# Substitutions in a nanobody designed against a DUF3820 family protein

The target was a DUF3820 family protein from Gammaproteobacteria. Its binding site comprised helical surfaces and two loop segments.

Target sequence: MAAPADPQLLLTLARPMLYGKYRGRRIIDLPEPYLVWLARSGFAAGALGQTLALAYEIKLNGLTPMVIPIINRMSE

Starting nanobody: QLQLVESGGGLVQAGGSMRLSCAASRNDGFARMGWHRQAPGKQRELVAKIIGVIAVYADSVKGRFTISRDNTKNTVYLQMNSLKVEDTAVYYCAARSYSQGRTYWGQGTQVTVSS

Backbone model:
Amino acid sequence: MAAPADPQLLLTLARPMLYGKYRGRRIIDLPEPYLVWLARSGFAAGALGQTLALAYEIKLNGLTPMVIPIINRMSE
Amino acid sequence: QLQLVESGGGLVQAGGSMRLSCAASRNDGFARMGWHRQAPGKQRELVAKIIGVIAVYADSVKGRFTISRDNTKNTVYLQMNSLKVEDTAVYYCAARSYSQGRTYWGQGTQVTVSS
């Protein structure tokens, strides 16, 4: 697994969820089962939905442990 | 109709290099793009994928192959260096859009590595 060439896209995962049960939680911190449920219902259109879909792929591919330190470091 | 079109395959000697390209017919935005391959008599296997900006590789190709996307985001590349005969396969492009949640597949391109 290689480090990303341009990690700026990953910062979007630190933005808060805008609705639902976990409103206010960082999108990368949403529980995987919740993201799976959202995926079955369809992600919203627009930037939020794209970020949710990215988080979904990251979690299903076991990449969360790699991504969290990158986001935390870039937020300093 | 969204289509993925691979190009760049062909014949190459062992130790050589080759670059594959895959273009999507529309720029739908893709959360994941990648390459799989299938050798005769074997199951299709992951070669490399890019999730957002994160590249993931099969162990058999790490250090030899590089996946990348262009800044327009509708084209993905696979640079293959230090090719081995066991890399001979049909290589398929795959992509998953942000909006539709399904995986799209290309028609495949043959890569043949001769000794």
């Amino acid at each position: 697994m290689a480090a990303p060439a341009d990690p700026q896209l990953l910062l979007t995962l630190a933005r808060p969820m805008l609705y639902g049960k976990y409103r206010g939680r960082r999108i990368i911190d949403l529980p995987e089962p919740y993201l799976v449920w959202l995926a079955r219902s369809g992600f919203a259109a627009g930037a939020l939905g794209q970020t949710l879909a990215l988080a979904y792929e990251i979690k299903l591919n076991g990449l969360t442990p790699m991504v969290i330190p990158i986001i935390n470091r870039m937020s300093e | 109709q969204l289509q993925l079109v691979e190009s760049g395959g062909g014949l190459v000697q062992a130790g050589g290099s080759m670059r594959l390209s895959c273009a999507a017919s529309r720029n739908d935005g893709f959360a994941r793009m990648g390459w799989h391959r299938q050798a005769p008599g074997k199951q299709r296997e992951l070669v490399a994928k890019i999730i957002g900006v994160i590249a993931v590789y099969a162990d058999s190709v790490k250090g030899r192959f590089t996946i990348s996307r262009d800044n327009t985001k509708n084209t993905v590349y696979l640079q293959m260096n230090s090719l081995k005969v066991e890399d001979t396969a049909v290589y398929y492009c795959a992509a998953r859009s942000y909006s539709q949640g399904r995986t799209y597949w290309g028609q495949g391109t043959q890569v043949t590595v001769s000794s």

Residues are numbered sequentially along each chain, not by an antibody scheme. All structures and binding outcomes were computational estimates, and none was measured.

The site included target helix residues Leu9, Leu10, Glu57, Asn61 and Leu63, the N-terminal segment and the Gly42–Gly46 loop. Each variant altered the nanobody's binding loops (CDRs) and was made from, and compared with, the running best, initially the starting design.

## Variant 1: Arg32Trp, Ile51Phe, Val53Ile

This variant was a poorer predicted binder. Tryptophan removed the CDR1 charge that paired with target Glu57, while two CDR2 side chains grew beside target Asn61 and Leu9. Charge loss or crowding could have been responsible, but no reliable complex was predicted.

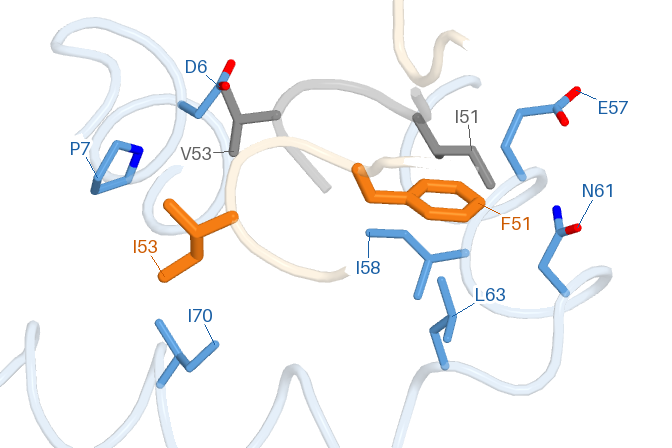
Ile51Phe and Val53Ile near target Asp6, Glu57 and Leu63, with old side chains gray, new ones orange and target residues blue. Here and below, any dashes link polar atoms that lie close in one sampled model; the text follows the consensus of the predictions, so the two can differ.

## Variant 2: Arg32Asn, Lys49Tyr, Val53Phe

The nanobody was predicted to bind more weakly, and its placement was uncertain. Arg32 had formed a salt bridge with target Glu57, and CDR2 Lys49 a hydrogen bond to target Asn61. Their neutral replacements may have served these polar partners less well.

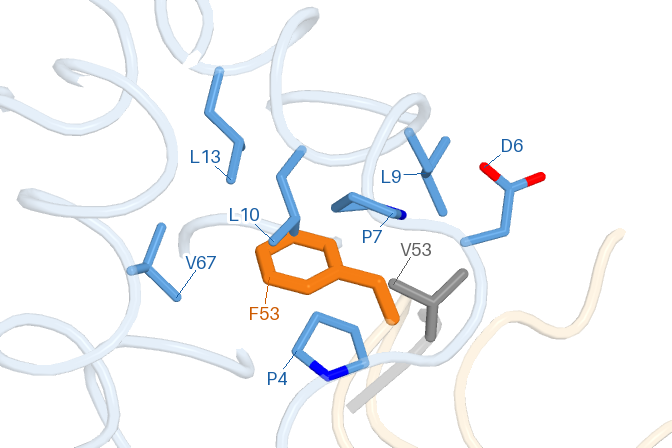
Val53Phe overlaid on the earlier pose, near target Pro4, Leu9 and Leu10.

## Variant 3: Asp28Ile, Ala31Leu, Ala55Pro

This combination was inferior by the score. The original CDR1 and CDR2 residues made little or no target contact and the new arrangement was unresolved, so contacts did not explain the decline.

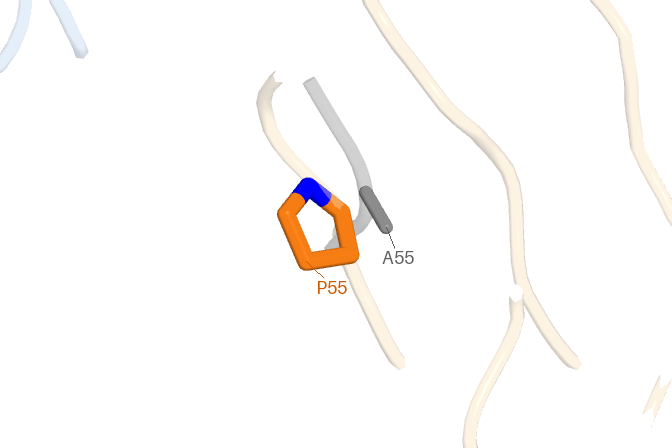
Ala55Pro, with no target residue close enough to draw.

## Variant 4: Gly52Trp, Val53Asn, Val56Arg

Weaker binding was predicted, without a dependable orientation. The two CDR2 valines had rested against a largely nonpolar surface, including target Leu9, Leu10 and Leu63. Polar replacements probably suited it poorly, and tryptophan added considerable bulk.

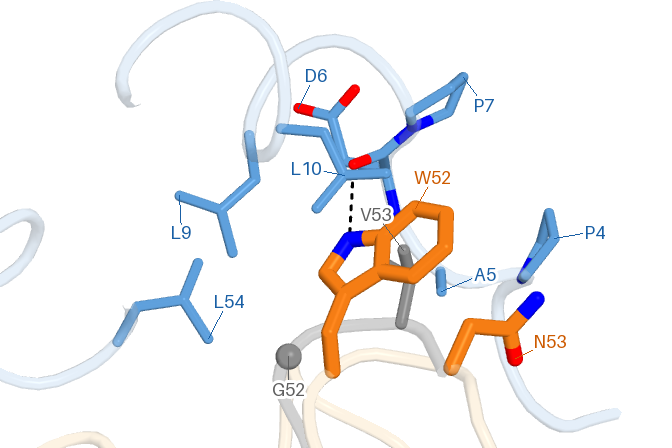
Val53Asn and Gly52Trp near target Leu9, Leu10 and Leu54.

## Variant 5: Val56Ile, Tyr98Leu, Ser99Gly

This variant was a better predicted binder and became the running best. In CDR3, Leu98 kept tyrosine's contact with target Gln50 and added packing and a backbone-to-backbone hydrogen bond with target Phe43. Flexible Gly99 may have eased that approach.

In CDR2, Ile56 still met target Leu63. Elsewhere, the binder gained packing against target Leu54, Glu57 and Ile58 but lost it against Asp6. No single substitution could be credited.

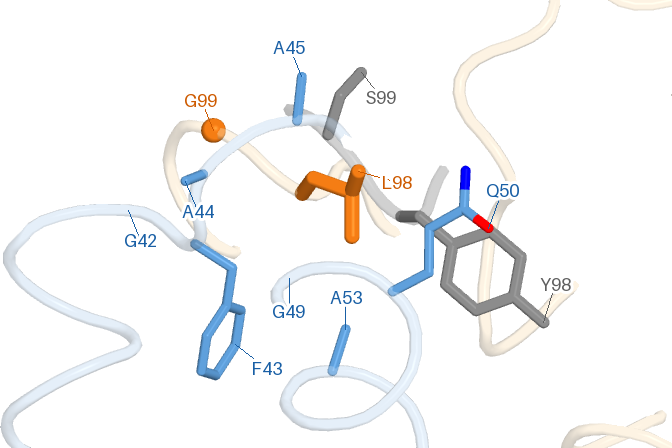
Tyr98Leu and Ser99Gly near target Gly42, Phe43 and Gln50.

## Variant 6: Ala31Tyr, Leu98Phe, Gln100Gly

The result was a far poorer predicted binder than variant 5. Binder Ala31 had fitted against target Ala53 and Leu54, where tyrosine may have lacked room. Whether Phe98 preserved leucine's contacts was unclear, as the complex could not be modelled reliably.

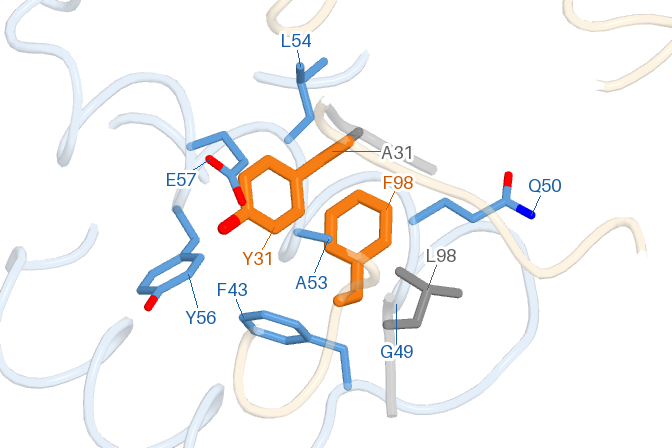
Leu98Phe and Ala31Tyr overlaid on the earlier pose, near target Phe43, Ala53 and Leu54.

## Variant 7: Val53Ile, Leu98Tyr, Thr103Asp

Much weaker binding was predicted, with no settled placement. Binder position 53 grew beside target Pro4, Leu9 and Leu10, and restoring tyrosine may have disturbed the contact with target Phe43. CDR3 Thr103 had made no consistent contact.

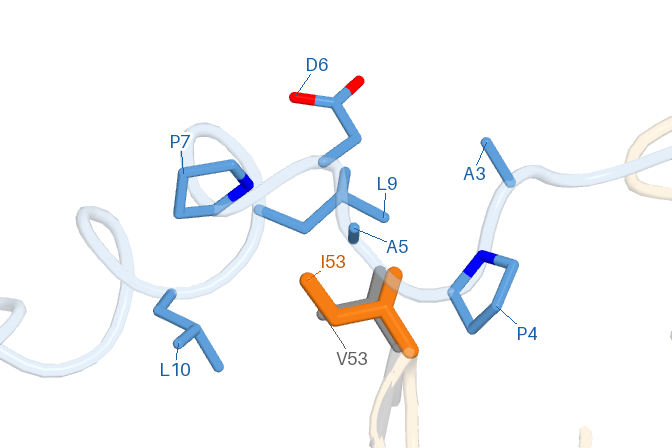
Val53Ile near target Pro4, Leu9 and Leu10.

## Variant 8: Arg32Ala, Gly52Ile, Gly99Asp

By the score, this variant was far inferior. Alanine could not maintain the salt bridge to target Glu57, and replacing glycines near target Leu9 and Phe43 may have restricted both CDR2 and CDR3. The new contacts remained uncertain.

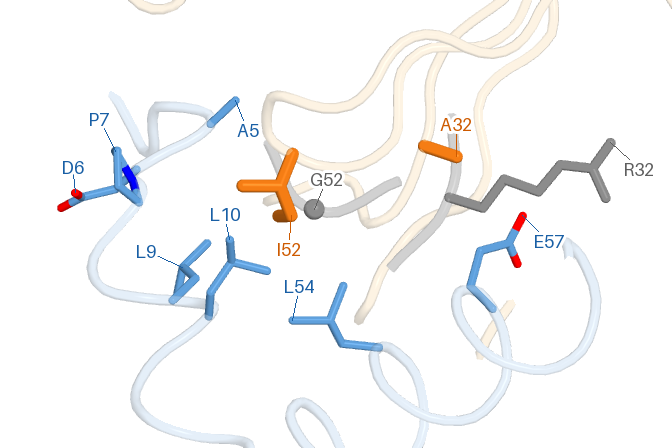
Gly52Ile and Arg32Ala near target Leu9, Leu54 and Glu57.

## Variant 9: Gly52Asn, Ile54Arg, Leu98Ile

This nanobody was predicted to bind much more weakly and could not be positioned reliably. CDR2 Ile54 had lain against target Leu63 and Met66, probably an unfavorable setting for a charge. Isoleucine at binder position 98 also moved a branch nearer the hydrogen-bonded backbone.

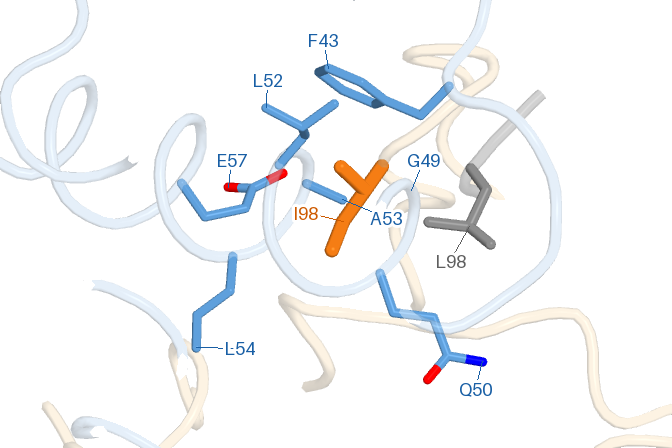
Leu98Ile overlaid on the earlier pose, near target Phe43 and Gln50.

## Variant 10: Ile51Asn, Ala55Phe, Gly99Gln

These substitutions gave a far poorer predicted binder, of uncertain geometry. Binder Ile51 had packed against target Glu57, Ile58 and Asn61, and asparagine may have offered too little nonpolar surface there. The other two positions had only grazed the target.

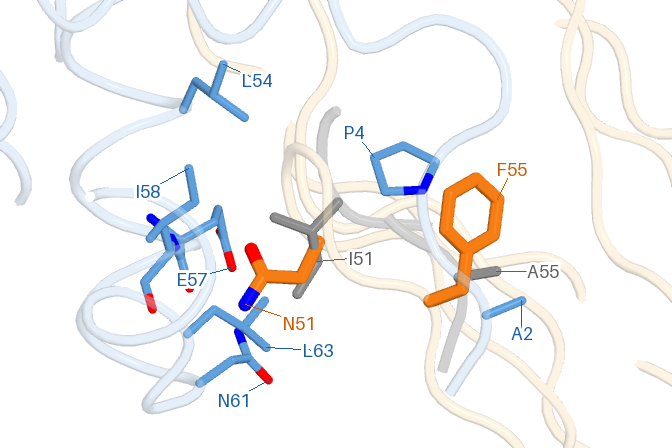
Ile51Asn and Ala55Phe overlaid on the earlier pose, near target Pro4, Ile58 and Asn61.

## Variant 11: Ile51Val, Gly99Asp, Gln100Leu

The variant was inferior by the score, leaving variant 5 the running best. Valine shortened the side chain facing target Ile58, and aspartate introduced a charge near target Gly42 and Phe43. No trustworthy structure emerged to clarify their effects.

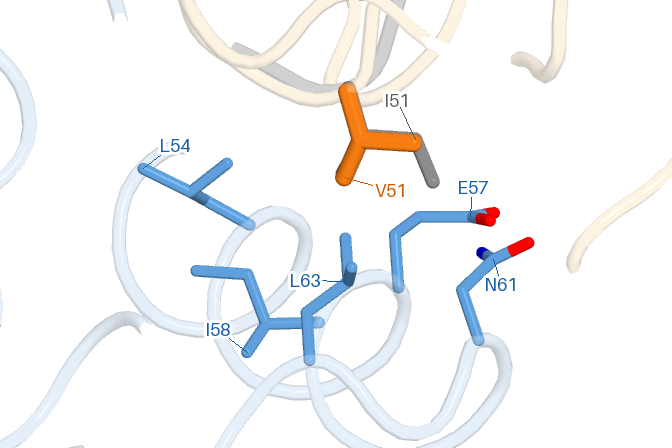
Ile51Val near target Glu57, Ile58 and Asn61.

## Variant 12: Val53Gly, Leu98Tyr, Gly99Arg

This variant was predicted to bind much more tightly and became the running best. Where leucine had contacted target Phe43 and Gln50, Tyr98 lay across Ala45, Gly49, Gln50 and Ala53 and hydrogen-bonded to the Gly46 backbone. Binder Arg99 bonded to the target Phe43 backbone and packed against Ala45, while binder Gly53 gave up valine's packing.

The small target residues probably left room for a ring and exposed backbone for hydrogen bonding. Leu98Tyr had also appeared in variant 7, so any benefit apparently depended on the accompanying residues.

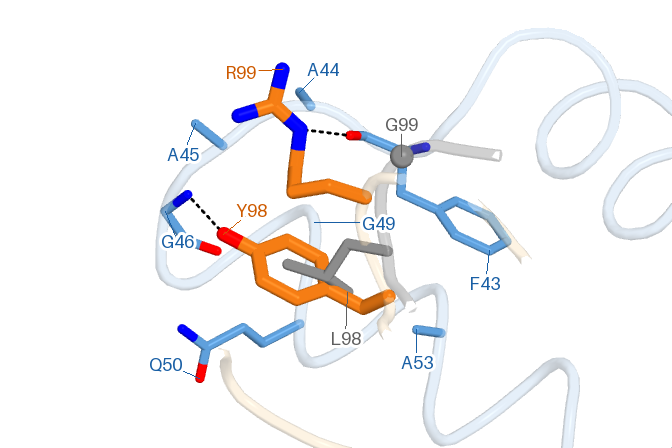
Leu98Tyr and Gly99Arg near target Phe43, Ala45 and Gly46.

## Variant 13: Gly52Arg, Tyr57Ala, Arg96Leu

Predicted binding was much weaker than for variant 12, and the orientation was unresolved. Leucine eliminated the salt bridge from CDR3 Arg96 to target Glu57. Binder Gly52 had shared a backbone hydrogen bond with target Asp6, an approach that arginine may have obstructed.

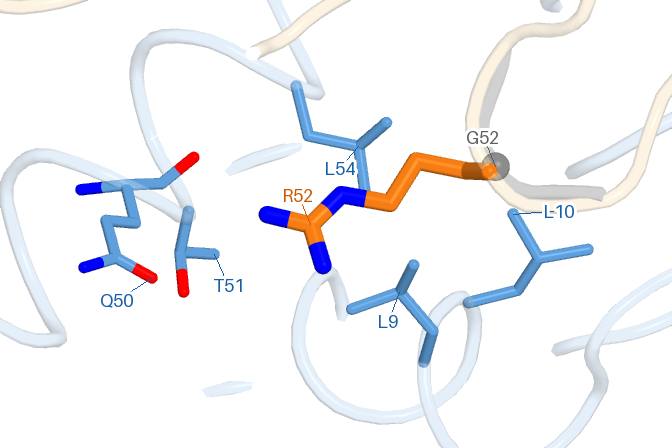
Gly52Arg overlaid on the earlier pose, near target Leu9, Leu10 and Leu54.

## Variant 14: Gly52Val, Tyr98Leu, Arg99Gly

This combination was far inferior by the score, and the nanobody shifted. Val52 packed against target Leu10 and Leu54 but lost the bond to Asp6. Leu98 retained only target Gln50, and both CDR3 hydrogen bonds to the target loop disappeared, plausibly contributing to the decline.

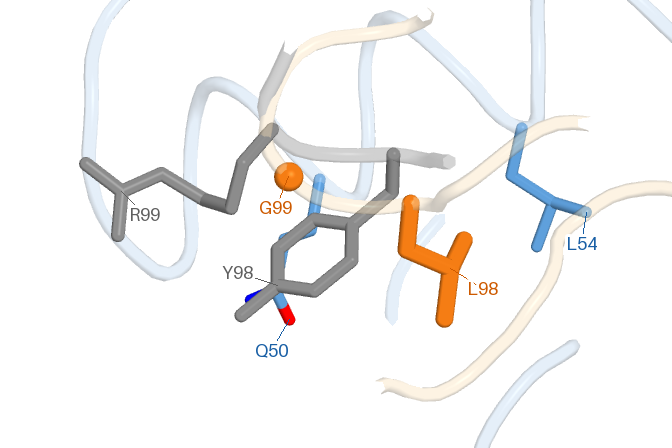
Tyr98Leu and Arg99Gly near target Gln50 and Leu54, with the old binder overlaid on the new pose.

## Variant 15: Ala31Asp, Ile54Arg, Tyr57Phe

A far poorer predicted binder resulted. Charges replaced Ala31, beside target Ala53, and Ile54, among target Met1, Leu10, Leu63 and Met66. Burying them on these nonpolar surfaces was probably costly, although the new interface could not be established.

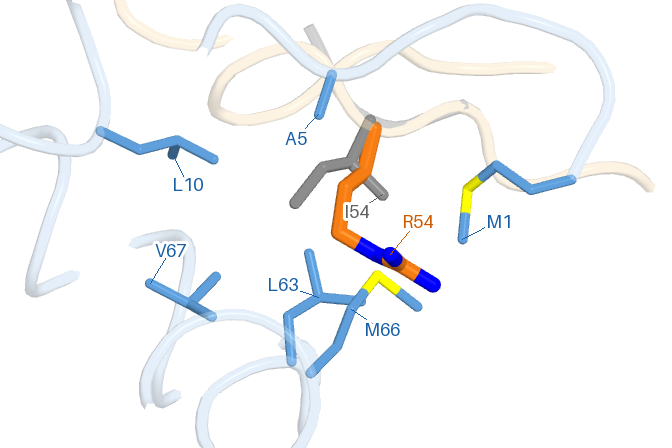
Ile54Arg overlaid on the earlier pose, near target Leu10, Leu63 and Met66.

## Variant 16: Gly52Ala, Ala55Thr, Thr103Asp

Tighter binding was predicted, and all three substitutions were carried forward. Ala52 exchanged glycine's bond to target Asp6 for packing against Leu9 and Leu10, suggesting room for a methyl group. Thr55 only brushed target Ala2, and Asp103 made no consistent contact. Binder Tyr98 gained packing against target Phe43, while Ile51 lost target Leu63. Individual contributions were not isolated.

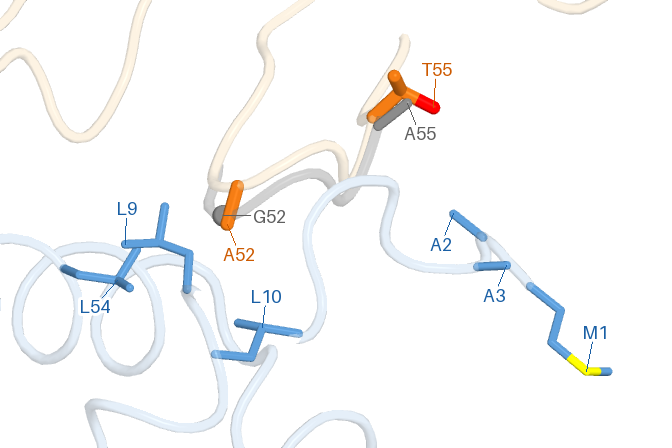
Gly52Ala and Ala55Thr near target Ala2, Leu9 and Leu10.

## Variant 17: Arg32Lys, Arg96Tyr, Gly101Tyr

Against variant 16, this design was far inferior by the score and lacked a reliable placement. Lysine kept the charge facing target Glu57 but perhaps not arginine's geometry. Tyrosines replacing Arg96, by then against target Tyr56, and Gly101, near target Ala39 and Gly42, may have crowded CDR3.

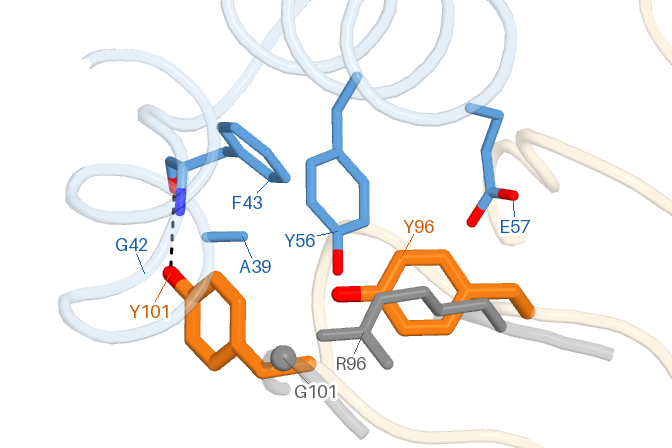
Gly101Tyr and Arg96Tyr near target Ala39, Gly42 and Tyr56.

## The resulting design and the target's preferences

Variant 16 was the overall best and a far better predicted binder than the start. It carried Gly52Ala, Val53Gly, Ala55Thr, Val56Ile, Ser99Arg and Thr103Asp, and its interface was modelled with confidence.

Final sequence: QLQLVESGGGLVQAGGSMRLSCAASRNDGFARMGWHRQAPGKQRELVAKIIAGITIYADSVKGRFTISRDNTKNTVYLQMNSLKVEDTAVYYCAARSYRQGRDYWGQGTQVTVSS

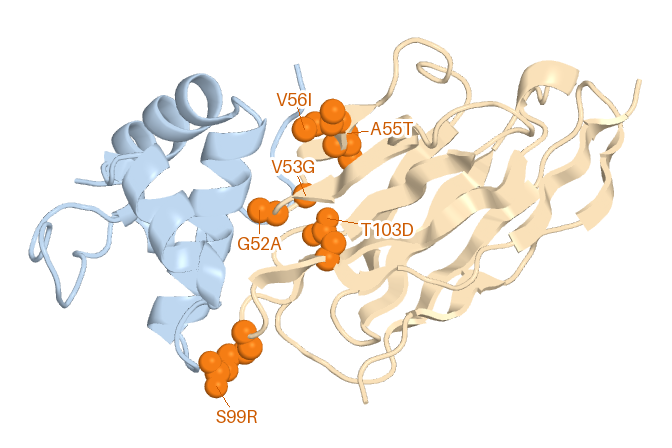
The final complex, with the target pale blue, the binder pale orange and side chains differing from the start as orange spheres.

Because substitutions came in groups, preferences at single positions remained inferences. The predictions favored polar partners for the target helix: binder Arg32 for target Glu57 and binder Lys49 for target Asn61, with Arg96 against target Tyr56. They favored aliphatic side chains at binder positions 51, 54 and 56, covering the target surface from Glu57 to Met66. In CDR3, they favored Tyr98 together with Arg99, combining packing with hydrogen bonds to the target backbone at Phe43 and Gly46.

Small residues were preferred at binder positions 31, 52 and 53. The predictions argued against replacing Arg32, Ile51 or Arg96, placing a charge at position 31 or 54, or exceeding alanine's size at position 52.